Student: The target is a helix-turn-helix transcriptional regulator from Bacillales, possibly just one domain of it, and the binder is a nanobody.

Target: MIKRSRDALDELYTPSDEEEEREPLRIVLKIGEVLKTRGMTQKELAELTGIRPSAISVLARGYIERLNLDHVERIANALNIEDINELISLEPESEAQQYSR

Starting nanobody: QVQLQESGGGLVQPGGSLRLSCAASGDVSGINKVGWYRQSPGKQRELVATINSAGLIAHVYSVKGRFTISRENAKNAWYLQMNSLKPEDTGVYYCHARFYDGTESWGQGTQVTVSS

The predicted pose of the binder on its target:
Amino acid sequence: MIKRSRDALDELYTPSDEEEEREPLRIVLKIGEVLKTRGMTQKELAELTGIRPSAISVLARGYIERLNLDHVERIANALNIEDINELISLEPESEAQQYSR
Amino acid sequence: QVQLQESGGGLVQPGGSLRLSCAASGDVSGINKVGWYRQSPGKQRELVATINSAGLIAHVYSVKGRFTISRENAKNAWYLQMNSLKPEDTGVYYCHARFYDGTESWGQGTQVTVSS
């Protein structure tokens, strides 16, 4: 009699398929860098989008408690941005510090 | 640093088109970006569109799809093509240049009137 269940269990319990541990990803807001690249002030962005200057300042510095999707959409539309990765992305933790987060 | 002169304004019916021009004289090499502003009666001057030295553009939402900012390098000129004009677009339109050193220059403005 073949002990199929033991052989199957050995295959199921063989070494973990865990991959090499990868660096954690962090959400990064790129609005500050976008302003620098465009030579645009926070005041100008506020004027173009109708967003309060204080909210623009928080977004540009990356200090936020909650992300307002309407604000992100207004910014993208005003700047003719179609790729959300130009405004927000996931980056390895070691690289995230260059984006004000 | 530069003198900016707007032209192309006028009276036009709703749904019509106008092309504003902004010509720069003097040394334009330090210009970081150019923008069009407008001031409607009883309102504060508002930013309408910008274009920087790399050609990146932005427009205020109310004009998106109707207005297009552009540059003609050979003439040191910038344009605002205005299509599908509405009475709300009425105002004095100003050309504005910001330099890399932070200084600014303004034109004298050109009147745009959209009325039936």

Numbering each chain sequentially, where is the site?

Tutor: It spans the target's helical R38, E44, L48 and N77 to L79, plus neighboring loop residues. These structures, like every effect on binding, are computed estimates rather than measurements.

Student: What does the first round, L56G in the binder's CDR2, do?

Tutor: It is predicted to weaken binding sharply. L56 rests against the target's R38, and with glycine no reliable pose emerges. Arginine's stem is hydrocarbon, so leucine probably gives it a nonpolar partner that glycine cannot.

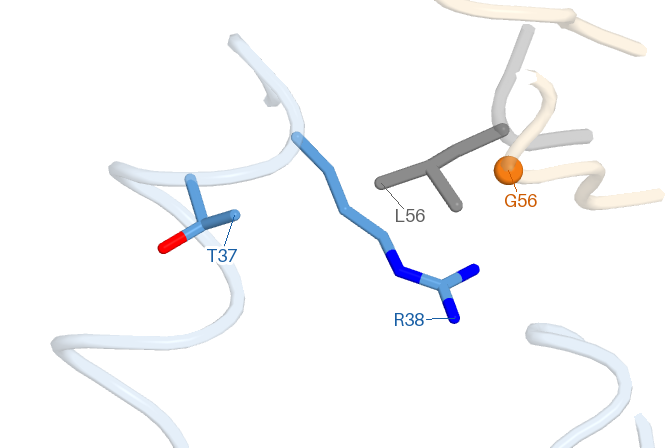
L56G beside target T37 and R38, with the old side chain gray, the new orange and the target blue. These views use one predicted model apiece and draw its polar contacts as dashes; a bond that most other predictions lack is treated as absent in the text.

Student: And L56I+I57W?

Tutor: The pair underperforms in silico. L56's packing and I57's backbone hydrogen bond, both to target R38, give way to an uncertain pose. Isoleucine's earlier branching or tryptophan's bulk could be responsible.

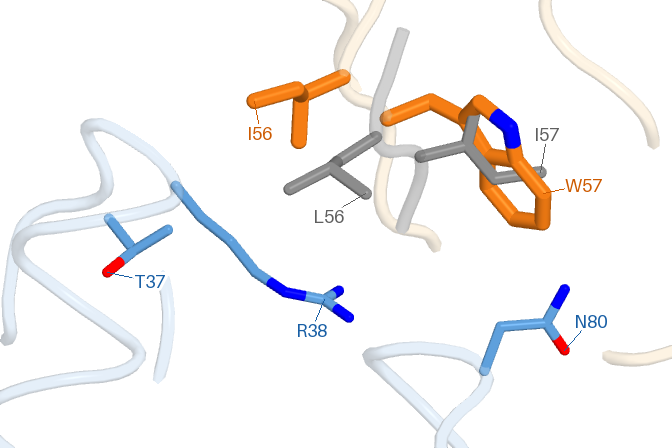
L56I+I57W near target T37, R38 and N80.

Student: What about I57T+R98Y, in CDR2 and CDR3?

Tutor: The modelled interface improves, and this becomes the working design. T57 keeps the backbone bond to target R38 and adds backbone and side-chain hydrogen bonds to N80, whose amide suits a hydroxyl. The binder's framework K64 shifts its hydrogen bond from target N77 to N80 and leans on N77. R98 only grazed target T41 and E44, and Y98 makes no lasting contact.

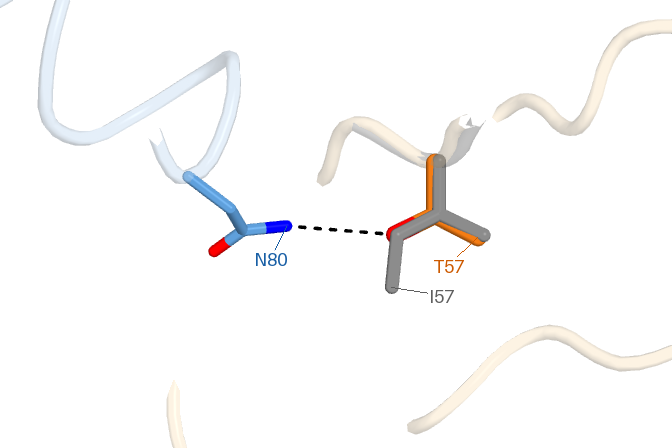
I57T beside target N80.

Student: Suppose we put arginine back, with Y98R?

Tutor: Predicted binding is essentially unchanged, so the working design keeps Y98. Neither side chain holds on to the target here, which points to T57 as the source of the previous gain.

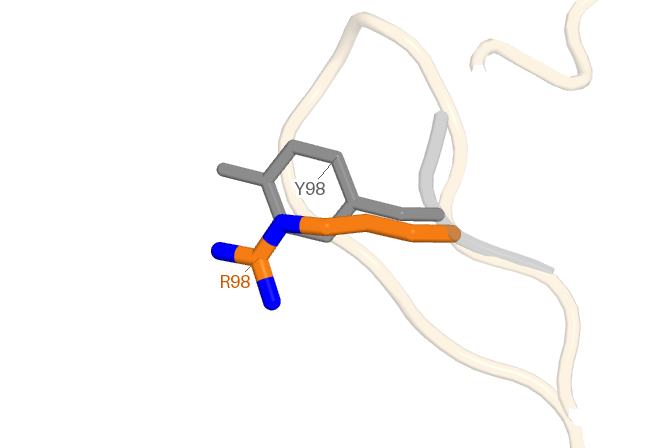
Y98R, with no target residue close enough to draw.

Student: How does A58I, in CDR2, fare?

Tutor: It is expected to reduce affinity greatly. A58 sets its methyl group against target L79, whereas isoleucine leaves the binder without a dependable pose. Both are nonpolar, so I infer that space is tight.

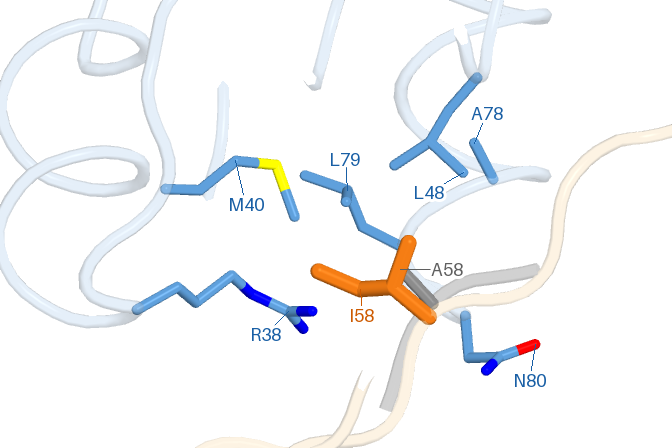
A58I, overlaid on the earlier pose, near target R38, M40, L48 and L79.

Student: Next is L56R+T57I.

Tutor: The modelled interface deteriorates badly, with no trustworthy placement left. Isoleucine lacks the hydroxyl that T57 offers target N80, and arginine replaces leucine's packing partner role with a like charge beside target R38. Either might hurt, though the starting design did dock with I57.

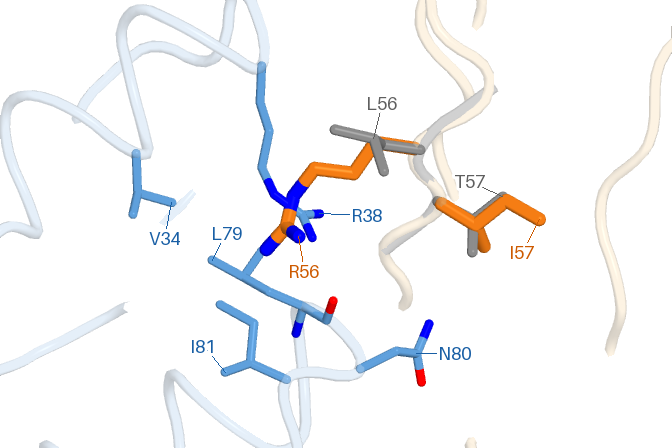
L56R+T57I, overlaid on the earlier pose, near target R38, L79 and N80.

Student: And L56I+A58L?

Tutor: This underperforms heavily in silico. The original residues touch target R38 and L79 respectively, but the variant has no settled pose. Crowding at 58 would fit the A58I result, although I56 may contribute.

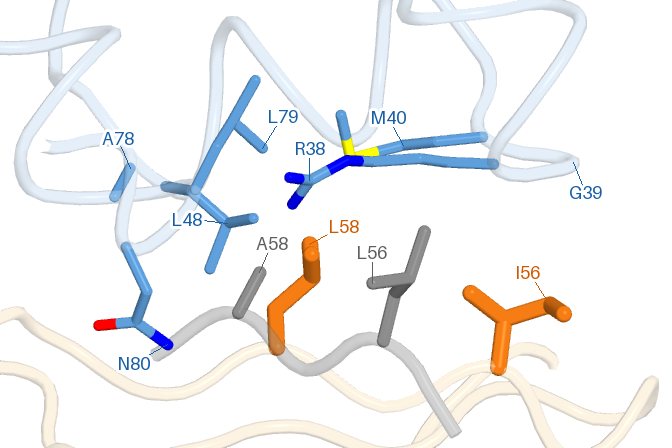
L56I+A58L near target R38, M40, L48 and L79.

Student: What happens with N52K+L56I, both in CDR2?

Tutor: Binding is predicted to diminish steeply. N52 hydrogen-bonds to the backbone of target R38 while L56 lies against that residue, and the variant cannot be placed reliably. Lysine may be too long to make asparagine's bond, but its effect is not isolated.

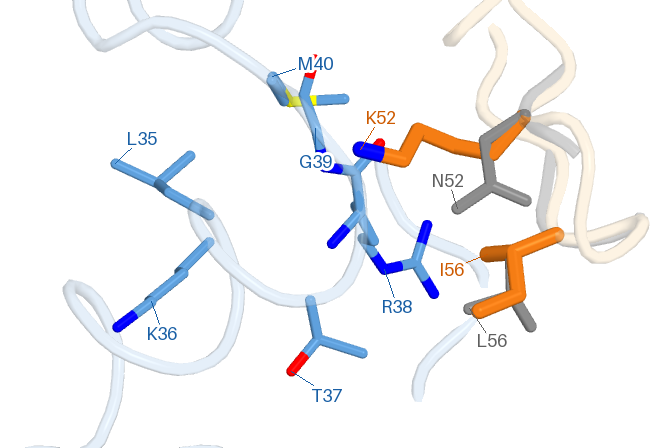
N52K+L56I, overlaid on the earlier pose, near target T37, R38 and G39.

Student: And N52L+L56D at the same positions?

Tutor: A large reduction in affinity is expected. Leucine's side chain cannot hydrogen-bond as N52 does, and aspartate gives up L56's nonpolar surface. It could in principle pair with target R38, yet no convincing pose appears.

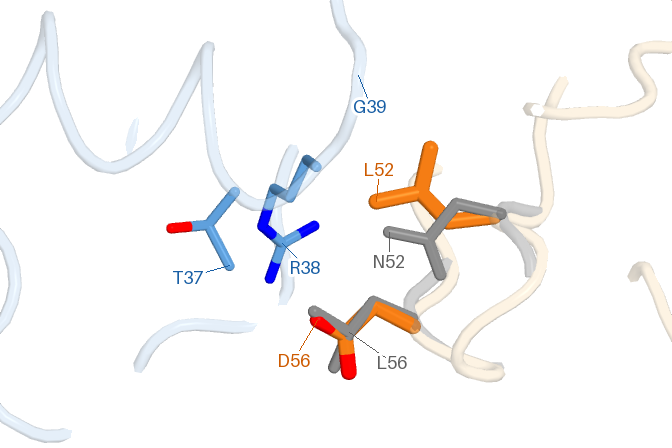
N52L+L56D, overlaid on the earlier pose, near target T37, R38 and G39.

Student: How about L56F+T57S?

Tutor: They are predicted to weaken binding. F56 still lies against target R38 and S57 retains the hydrogen bonds to N80, but the backbone bond from 57 to R38 disappears. The larger ring or the loss of threonine's methyl may shift the loop.

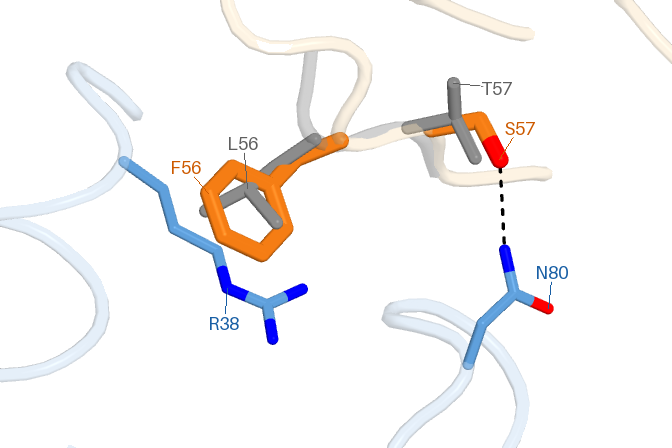
L56F+T57S beside target R38 and N80.

Student: What does A58Q+H59M do?

Tutor: The modelled interface deteriorates severely. A58's contact with target L79 and H59's backbone bond to A78 give way to an unresolved pose. Methionine could make the same backbone bond, so I suspect the larger, polar glutamine, without being able to separate them.

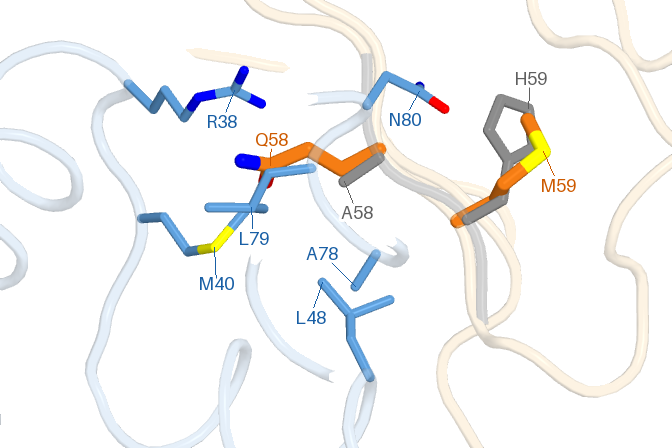
A58Q+H59M, overlaid on the earlier pose, near target A78, L79 and N80.

Student: And K33V+L56D, spanning CDR1 and CDR2?

Tutor: The variant underperforms by a wide margin in silico and lacks a credible pose. K33 makes a salt bridge with target E44 and a hydrogen bond to the G39 backbone. Valine's side chain can do neither, and leucine's contact with R38 is sacrificed too.

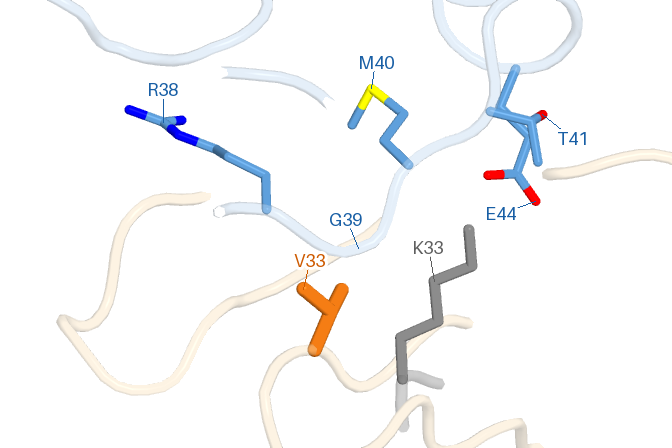
K33V near target G39, T41 and E44.

Student: What about K33R+N52R?

Tutor: That is predicted to diminish binding drastically. Position 33 stays positive, yet the pose becomes uncertain. Perhaps arginine cannot reproduce K33's bonds to target G39 and E44 from there, or is too large to replace N52 at the R38 backbone.

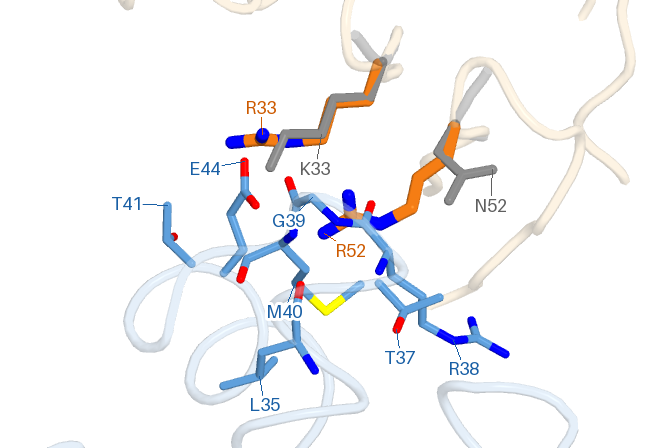
K33R+N52R, overlaid on the earlier pose, near target R38, G39 and E44.

Student: Then N32A+K33G, both in CDR1?

Tutor: Expected affinity falls a long way, and no firm pose remains. N32 only brushes target G39, so the likelier cost is losing K33's bonds to G39 and E44, perhaps with extra flexibility from glycine.

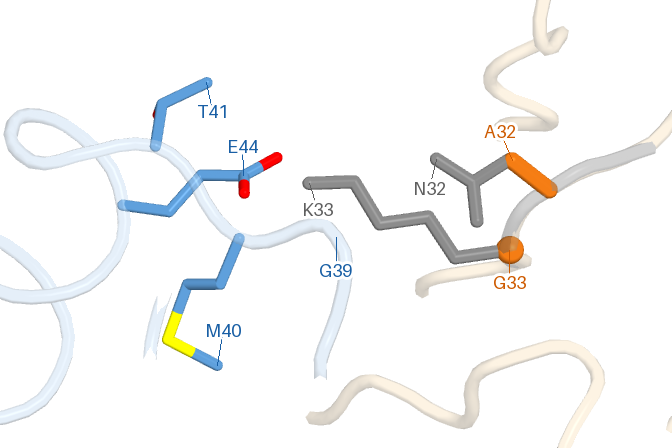
N32A+K33G, overlaid on the earlier pose, near target G39 and E44.

Student: And N32A+T103S, the latter in CDR3?

Tutor: The pair outperforms the working design in silico and replaces it. The faint touch on target G39 goes, and neither A32 nor either residue at 103 holds a contact, so contacts don't explain the gain. It does make K33G the likelier cause of the previous round's loss.

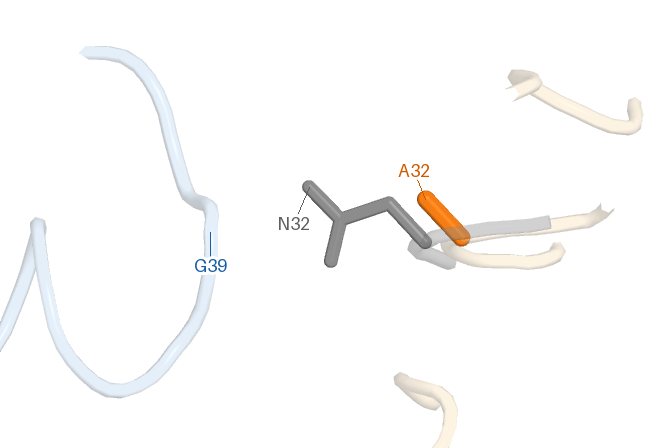
N32A beside target G39.

Student: What comes of K33A+Y98R?

Tutor: Together they are predicted to boost binding, and both are carried forward. A33 lets go of the target, while R98, unlike the tyrosine, takes over the salt bridge to E44 and the bond to G39's backbone, and rests on T41. The binder's framework L47 gains contact with target E47, while its Y61 loses a backbone bond to L48. Y98R made no difference with K33 present, so shortening 33 probably frees the spot for arginine.

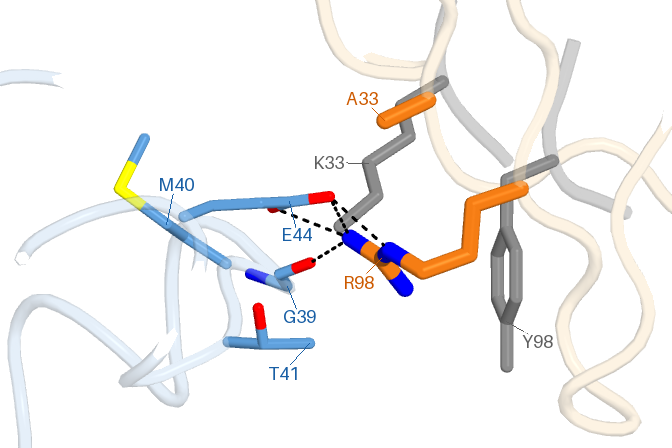
K33A+Y98R near target G39, M40, T41 and E44.

Student: And A58P+H59Q?

Tutor: Here the modelled interface deteriorates markedly. P58 meets target M40 and L48 instead of L79. Q59 keeps the backbone bond to A78, packs there and bonds to N80, while the binder's Y61 reaches target L48, T49 and R74. However, N52 and T57 lose their bonds to R38's backbone, and L47 leaves E44. The binder seems to shift, with the new contacts failing to compensate.

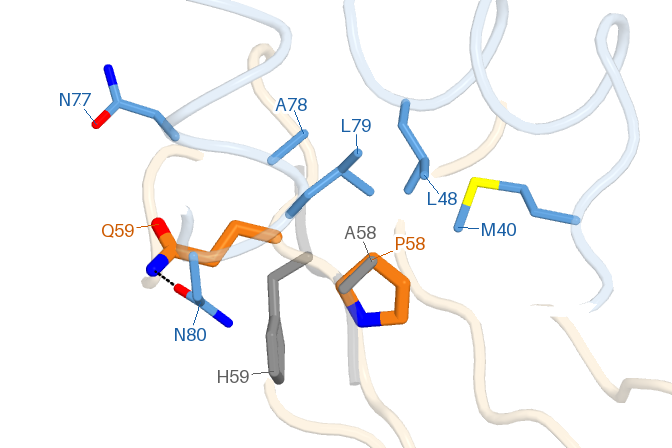
A58P+H59Q near target M40, L48, A78, L79 and N80.

Student: What does S53P, in CDR2, do?

Tutor: It is expected to enhance affinity and joins the working design. Neither serine nor proline has a persistent target contact. Proline might stiffen the loop next to N52, but that is conjecture.

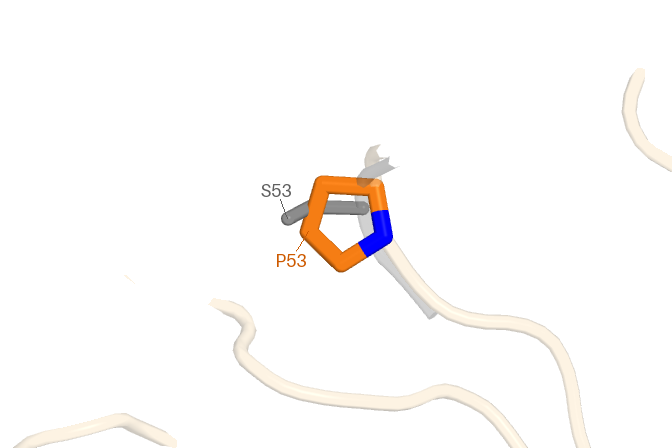
S53P, with no target residue close enough to draw.

Student: Which design comes out best overall?

Tutor: This last one, which carries N32A+K33A+S53P+I57T+T103S, with R98 restored. It far outperforms the starting nanobody in silico, and its interface is predicted with confidence.

Final nanobody: QVQLQESGGGLVQPGGSLRLSCAASGDVSGIAAVGWYRQSPGKQRELVATINPAGLTAHVYSVKGRFTISRENAKNAWYLQMNSLKPEDTGVYYCHARFYDGSESWGQGTQVTVSS

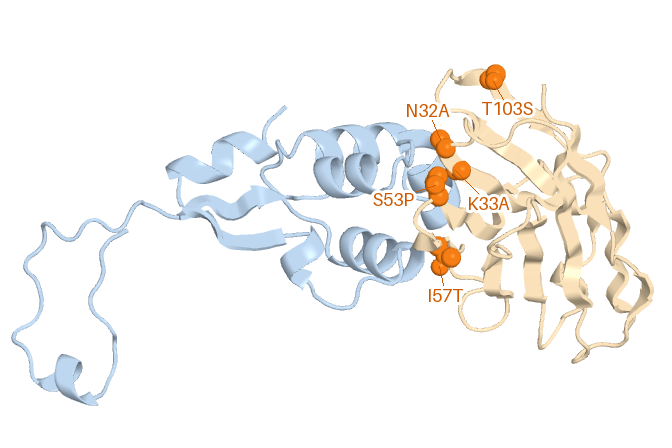
The final complex, target pale blue and binder pale orange, with side chains that differ from the start as orange spheres.

Student: So what does this target want from a binder?

Tutor: The predictions favor a closely fitted CDR2: asparagine at 52 for the target's R38 backbone, leucine at 56 against R38, threonine at 57 bonding to R38 and N80, a small alanine at 58 against L79, and the backbone of 59 paired with A78. They also favor one positive side chain reaching target E44 and G39, best supplied here by R98 with alanine at 33. From the framework, nonpolar L47 covers target E44, E47 and L48, while K64 engages N77 and N80.

They argue against glycine at 56, larger residues at 58, removing K33 without another positive group to take over, and trading the R38 backbone bonds for contacts elsewhere. The other replacements at 52 and 56 also look unfavorable, though they came only in pairs.